# Designing a minibinder for the Pseudodesulfovibrio Hpt protein

Target Hpt sequence: MKRFQVMIDADLQPILPRYFEIRWEELRQMEEAAGKGDGEMLRTLGHRLKGTGSSYGFRRLTELGAAIEDAGQAVDIKGAAGLIAEVRQYLEHVDIIFGSQD

Starting binder sequence: SLMKKKFKKLLKVLKEYAEQKPYRIVYKAAKNKFDELDDDDDDDDDDIDDIYADFLPDLIENSKDINPELPIIISLVLN

In silico complex, binder last:
């Protein structure tokens, strides 16, 4: 069981509930796209995850987004499904530690 | 690039009001994203394009109940 610790400025705490709510919905869309074999949707969703993943230190999400984008572009649905499972594990196991960044 | 300069202007405007918690929150979010940008070349259009296409719309939605003025401020700065 792998845990992922991320330090985040305490002032950003109010953004995080909605931020993760959107990430969970995008994950559901990725799982649906993989089930349909929709490589273009996987490319689009992967790109979006890449662009939204790292701003608060969730760098693994950006890495996975880029990889899912590439898998979608290549229509590598089986590879994309494995990467999407890693996104799910990350979202389920990330631990946030709040601090001051002054 | 012009888009990077406009993003810097957005940061400056948000920082000016950052004594108020709704503006401090979105300022720090935007500043964290800006600090990720590669400083070695203004021609890195992919990173700044991702900010405008992905990050800013996402921030607007994530902060909708916190700072509903953010979309208006972004629109004013980017015009």
């Amino acid at each position: 069981m792998k845990r992922f610790q991320v330090m985040i400025d305490a002032d950003l705490q109010p953004i995080l509930p909605r931020y993760f709510e959107i990430r969970w919905e995008e994950l559901r869309q990725m799982e649906e796209a993989a089930g349909k074999g929709d490589g273009e949707m996987l490319r689009t969703l992967g790109h979006r995850l890449k662009g939204t993943g790292s701003s608060y230190g969730f760098r693994r999400l950006t890495e996975l987004g880029a990889a899912i984008e590439d898998a979608g572009q290549a229509v590598d649905i089986k590879g994309a499904a494995g990467l999407i499972a890693e996104v799910r594990q990350y979202l389920e196991h990330v631990d946030i530690i709040f601090g001051s960044q002054d | 690039s012009l888009m990077k300069k406009k993003f810097k202007k957005l940061l400056k405007v948000l920082k000016e009001y950052a004594e108020q918690k709704p503006y401090r929150i979105v300022y720090k979010a935007a500043k964290n994203k800006f600090d990720e940008l590669d400083d070695d070349d203004d021609d890195d259009d992919d990173d700044i394009d991702d900010i405008y296409a992905d990050f800013l719309p996402d921030l607007i939605e994530n902060s909708k109940d916190i700072n509903p003025e953010l979309p208006i401020i972004i629109s004013l700065v980017l015009n």

None of these binders was made or tested, and all structures and binding outcomes are predictions.

## The binder's helix 3

If you tried F55H/N62V in the binder, what binding outcome would you anticipate?

Result: A large predicted decline. In the template (the best design so far), F55 touches target S55, and N62 touches target I15 and Y19. The variant cannot be placed reliably, and neither substitution can be blamed alone.

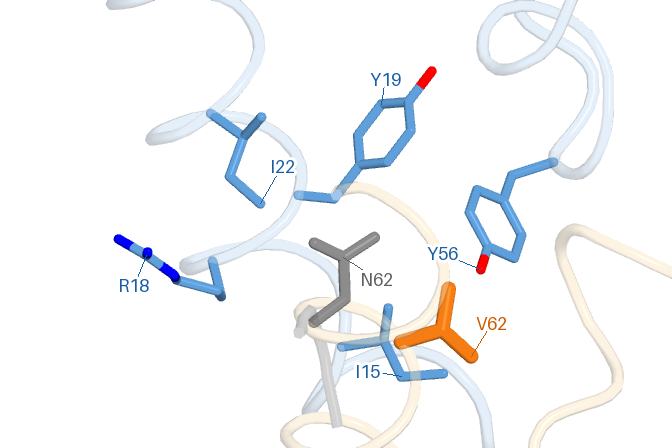
N62V overlaid on the template's pose near target I15, Y19 and Y56, with the old side chain gray, the new orange and target residues blue. In every panel, a dashed line is a polar contact in that particular model; the discussion ignores those that don't recur across predictions.

Is D58N/E61R something I'd regret ordering?

Result: Probably; predicted binding gets much worse. Binder D58 and E61 form salt bridges with target R23 and R18, respectively. Neutralizing one charge and reversing the other may explain why no convincing complex emerges.

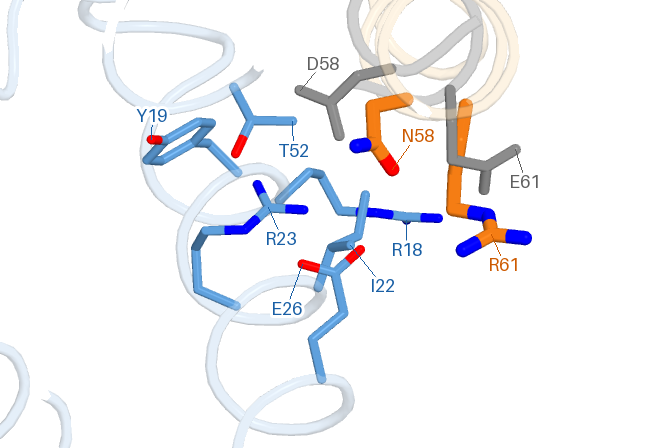
D58N/E61R beside target R18, I22, R23 and T52.

True or false: D58E/E61L changes predicted binding very little?

Result: False; it is predicted to deteriorate sharply. The binding geometry becomes uncertain. Binder position 58 stays acidic but lengthens, while leucine cannot reproduce E61's salt bridge to target R18.

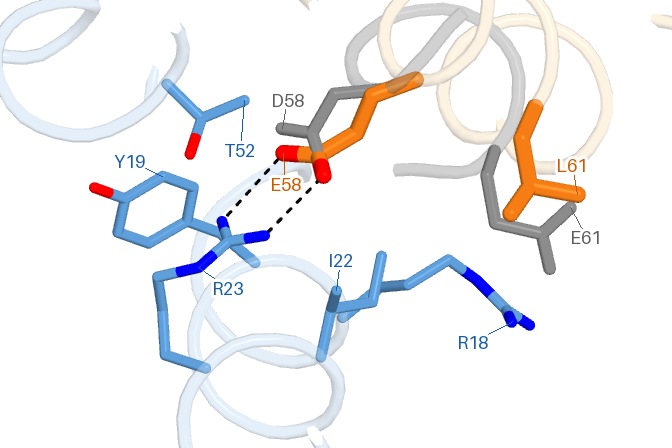
D58E/E61L beside target R18, I22 and R23.

## Helix 2 and the surface around target I15

Would ordering I25M/D50T give me a better binder?

Result: No, a far worse one is predicted. Binder I25 rests against target P14 and I15, and D50 hydrogen-bonds to target H47. The substitutions could disturb either site, but there is no dependable structure to inspect.

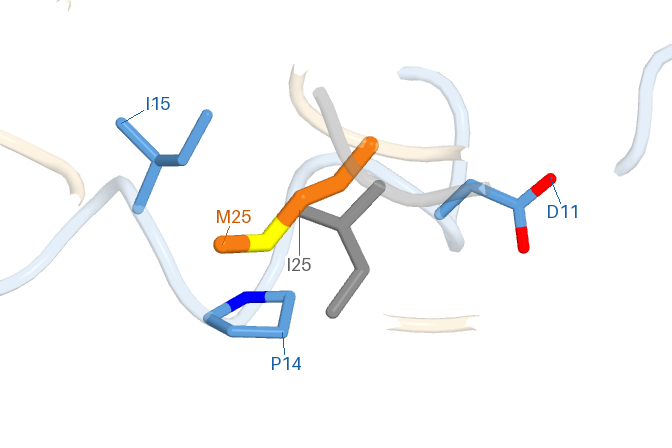
I25M near target D11, P14 and I15.

Is the I25V/K33N variant predicted to bind more strongly?

Result: No, it appears much weaker, with no settled placement. Both side chains shorten, so valine may cover target P14 and I15 less well, and asparagine may miss K33's hydrogen bond to the target G51 backbone.

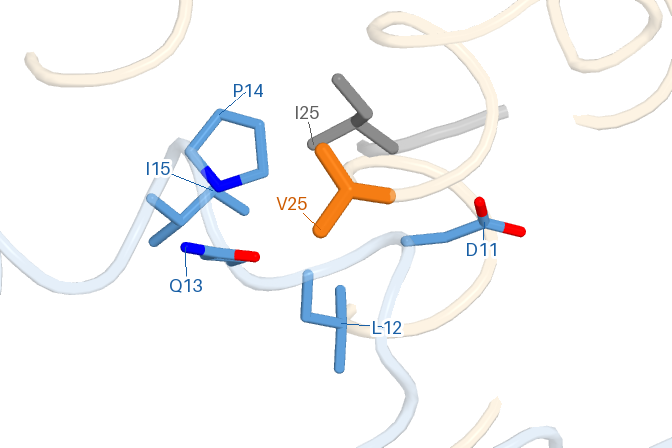
I25V overlaid on the template's pose near target L12, P14 and I15.

What would you anticipate from A29Q/D50A?

Result: A steep decline in predicted binding. A larger, polar residue replaces the alanine against target Y56, and the group that hydrogen-bonds to target H47 disappears. Either could explain why the variant finds no clear position.

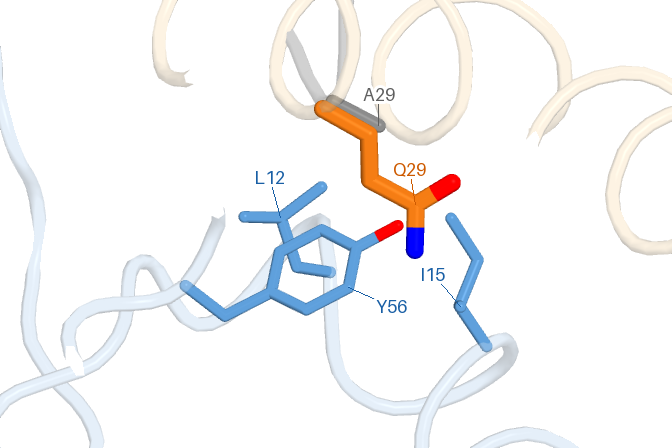
A29Q overlaid on the template's pose near target L12, I15 and Y56.

Would I regret ordering A29I/Y52L?

Result: No, predicted binding improves, and this becomes the template. Where binder A29 reached only target Y56, I29 also meets L12, I15 and S55, plausibly burying more nonpolar surface. Binder N32 gains a hydrogen bond to the target S55 backbone. Binder position 52 makes no consistent target contact before or after, though it could contribute indirectly.

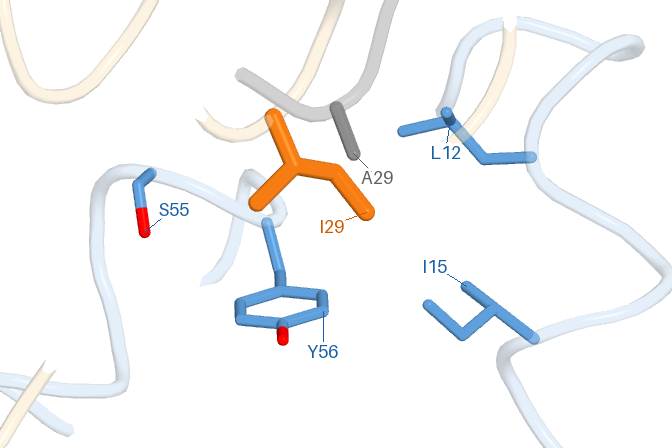
A29I among target L12, I15, S55 and Y56.

True or false: compared with the template, I29D/E61D changes binding very little?

Result: False; modelled binding deteriorates greatly, leaving no trustworthy complex. Placing a charge against target L12 and I15 is probably costly, and the shorter acid at binder position 61 may reach target R18 poorly.

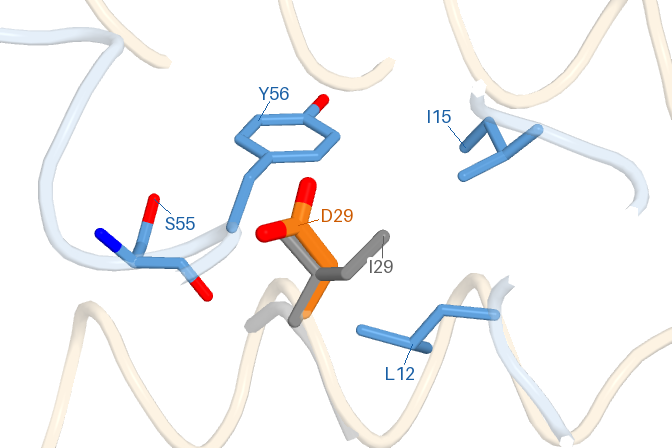
I29D overlaid on the template's pose among target L12, I15, S55 and Y56.

Would I29V/D58E give me a better binder than I have now?

Result: No, a worse one is predicted. Valine, one carbon smaller, loses target I15, which may loosen the fit. Binder E58 keeps the salt bridge to target R23 and adds contact with I22, but remains near the like-charged E26. Binder N62 also loses its hydrogen bond to the target Y19 backbone.

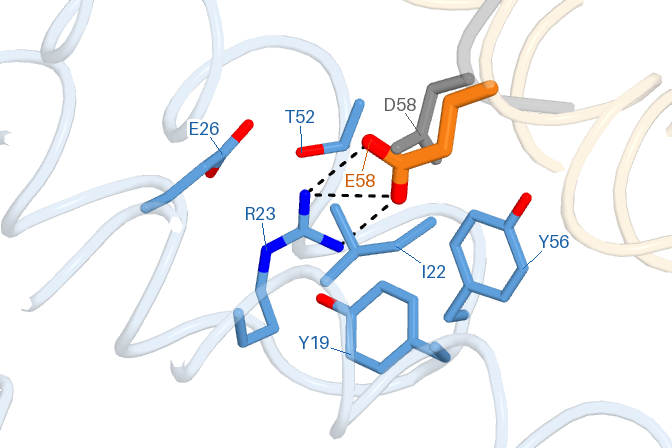
D58E beside target I22, R23, E26 and T52.

## Polar contacts along both helices

Is E61G/N62M predicted to bind more strongly?

Result: No, it appears far weaker. Glycine gives up the salt bridge to target R18 and contact with I22, and may destabilize the binder's helix. Methionine touches target I15, R18, Y19 and Y56 but loses N62's hydrogen bonds to the latter two. A new bridge from binder D65 to target R18 apparently cannot compensate.

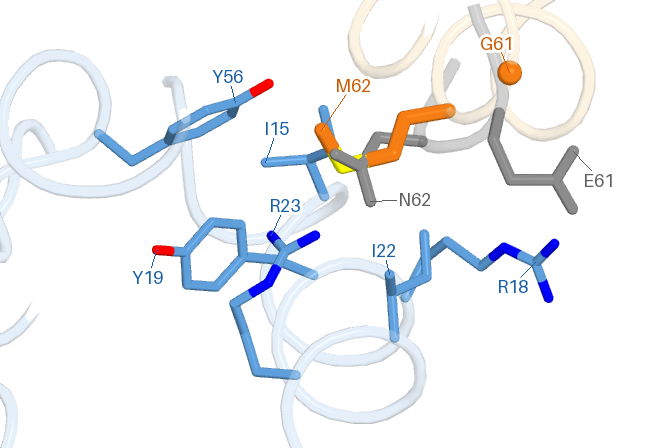
E61G/N62M near target I15, R18, Y19, I22 and Y56.

If you tried K28Y/K33S, what would you expect?

Result: A large drop in predicted binding, with the binder's position unresolved. Tyrosine cannot replace K28's salt bridges to target D9 and D11, and serine is probably too short to reach the target G51 backbone.

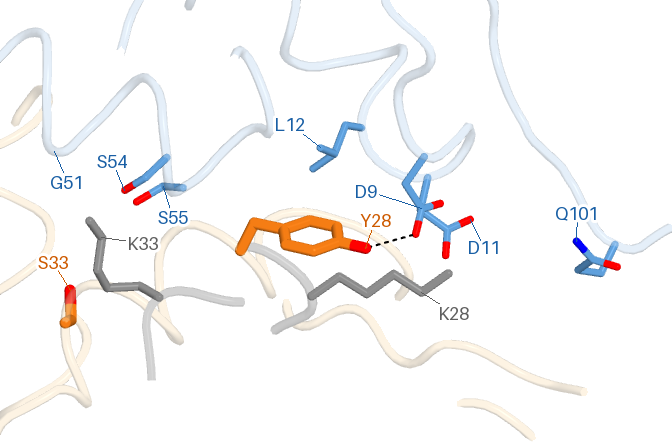
K28Y/K33S near target D9, D11, G51 and S55.

Is R24D/E36M an order I'd regret?

Result: Probably; computed binding is much worse, and no reliable arrangement emerges. Aspartate could repel target D11, formerly R24's salt-bridge partner. Methionine lacks the oxygens with which binder E36 hydrogen-bonds to target S54 and the S55 backbone.

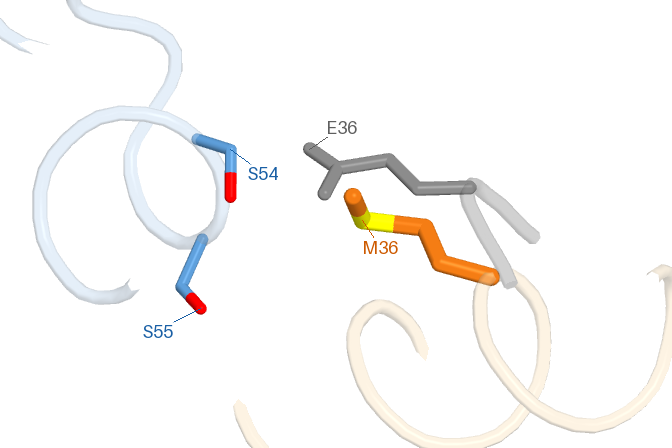
E36M beside target S54 and S55.

True or false: K21L/N62T has very little effect on binding?

Result: False; predicted binding improves, and both substitutions join the template. Binder L21 rests against target D11, which lysine only grazed. Threonine keeps contact with target I15 and Y19 and the hydrogen bond to Y56, although the bond to the Y19 backbone goes. Binder I66 also regains target P14. A closer fit may explain the gain, but neither substitution is isolated.

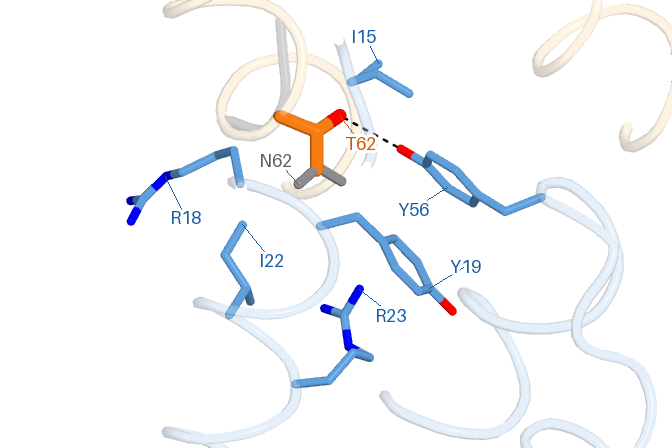
N62T among target I15, Y19 and Y56.

Would ordering R24E/D58V give me a better binder?

Result: No, a much worse one is expected, with no credible bound structure. The variant removes the charges that pair with target D11 and R23, probably weakening the hold of both helices.

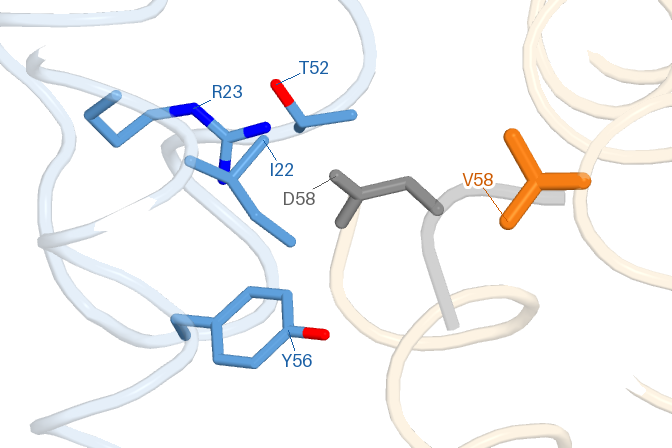
D58V overlaid on the template's pose near target I22, R23 and T52.

## Around target H47 and Y56

Is I29Y/D54N predicted to bind more strongly?

Result: No, it appears far weaker. Tyrosine keeps target I15 and Y56, adding a backbone hydrogen bond to the latter, but loses L12 and S55. Binder L21 and I25 lose contacts too, suggesting that the ring displaces helix 2. Binder N54 retains the hydrogen bond to target H47 but loses R48.

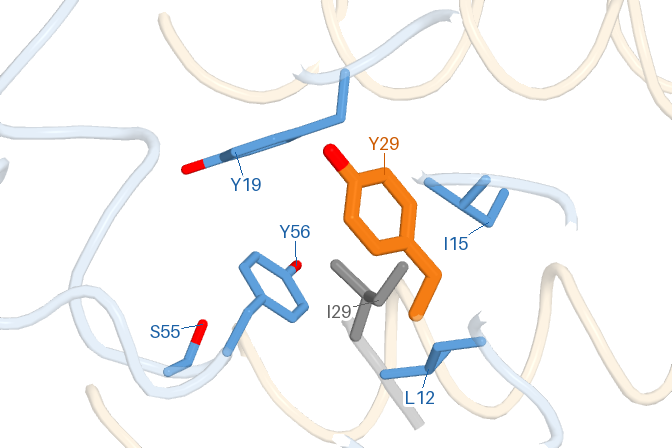
I29Y among target L12, I15, S55 and Y56.

What outcome would you anticipate for R24H/D50P?

Result: A large predicted decline, without a well-defined complex. Mostly neutral histidine is a poor replacement for arginine opposite target D11. Binder D50 only brushes target H47 in this template, but proline could distort helix 3.

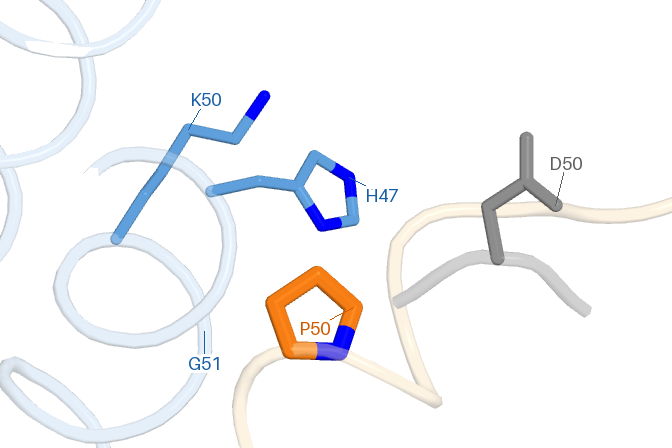
D50P overlaid on the template's pose near target H47, K50 and G51.

Would I regret ordering D54T/I66L?

Result: No, predicted binding improves, making this the template. Threonine keeps the hydrogen bond to target H47 and contact with R48, and now also nestles against H47. Binder D50 recovers its hydrogen bond to that histidine. Binder L66 touches target P14 and I15 as isoleucine did. The gain may arise around target H47, though either substitution could contribute.

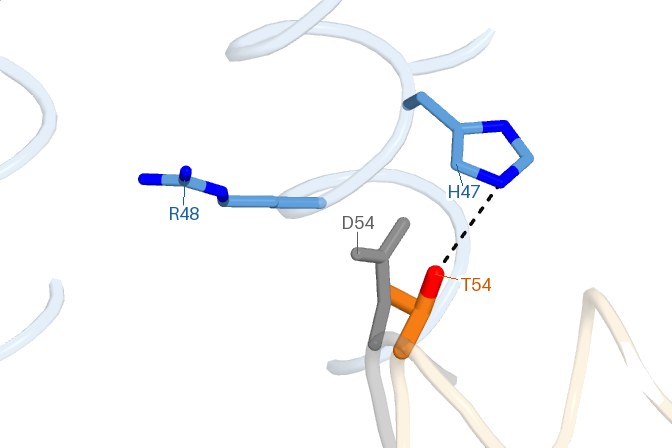
D54T beside target H47 and R48.

True or false: L21H/F55Q changes binding very little?

Result: False; predicted binding deteriorates severely, and placement becomes unreliable. Binder L21 touches target D11, while F55 only skims target G51 and S55. These modest contacts do not explain so large a loss.

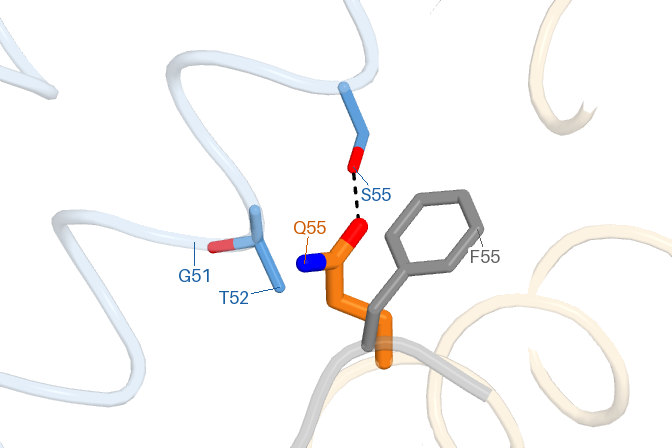
F55Q near target G51, T52 and S55.

## The whole interface

The best design carries K21L/A29I/Y52L/D54T/N62T/I66L and is predicted to bind far better than the starting binder, with a confidently modelled interface.

Final sequence: SLMKKKFKKLLKVLKEYAEQLPYRIVYKIAKNKFDELDDDDDDDDDDIDDILATFLPDLIETSKDLNPELPIIISLVLN

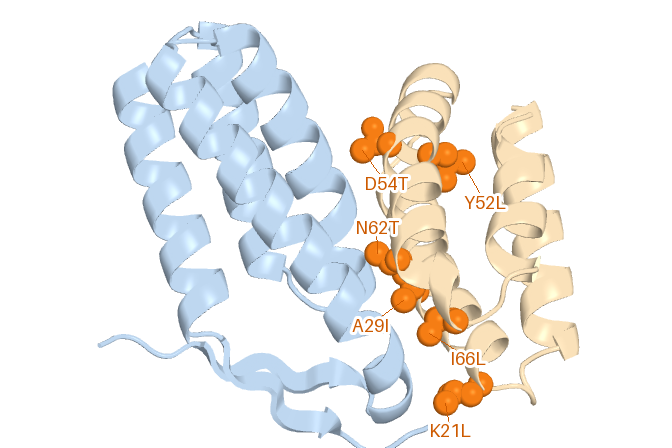
The final complex, with the target pale blue, the binder pale orange and substituted side chains as orange spheres.

The predictions favor aliphatic side chains at binder positions 25, 29 and 66, covering the patch formed by target L12, P14, I15 and Y56. Isoleucine looks best among those tried at 29. Compact, hydrogen-bonding threonines suit binder positions 54 and 62, facing target H47 and Y56.

Around these, the favored designs keep complementary charges: binder R24 and K28 opposite the target's D9 and D11 pair, and binder D58 and E61 opposite target R23 and R18. Polar binder residues N32, K33, E36 and D50 supply hydrogen bonds.

Because substitutions come in pairs, individual preferences remain inferences. The predictions argue against removing or reversing the salt-bridge charges, putting polar or bulky aromatic residues at binder position 29, replacing binder F55 with a polar residue, or introducing glycine or proline into helix 3.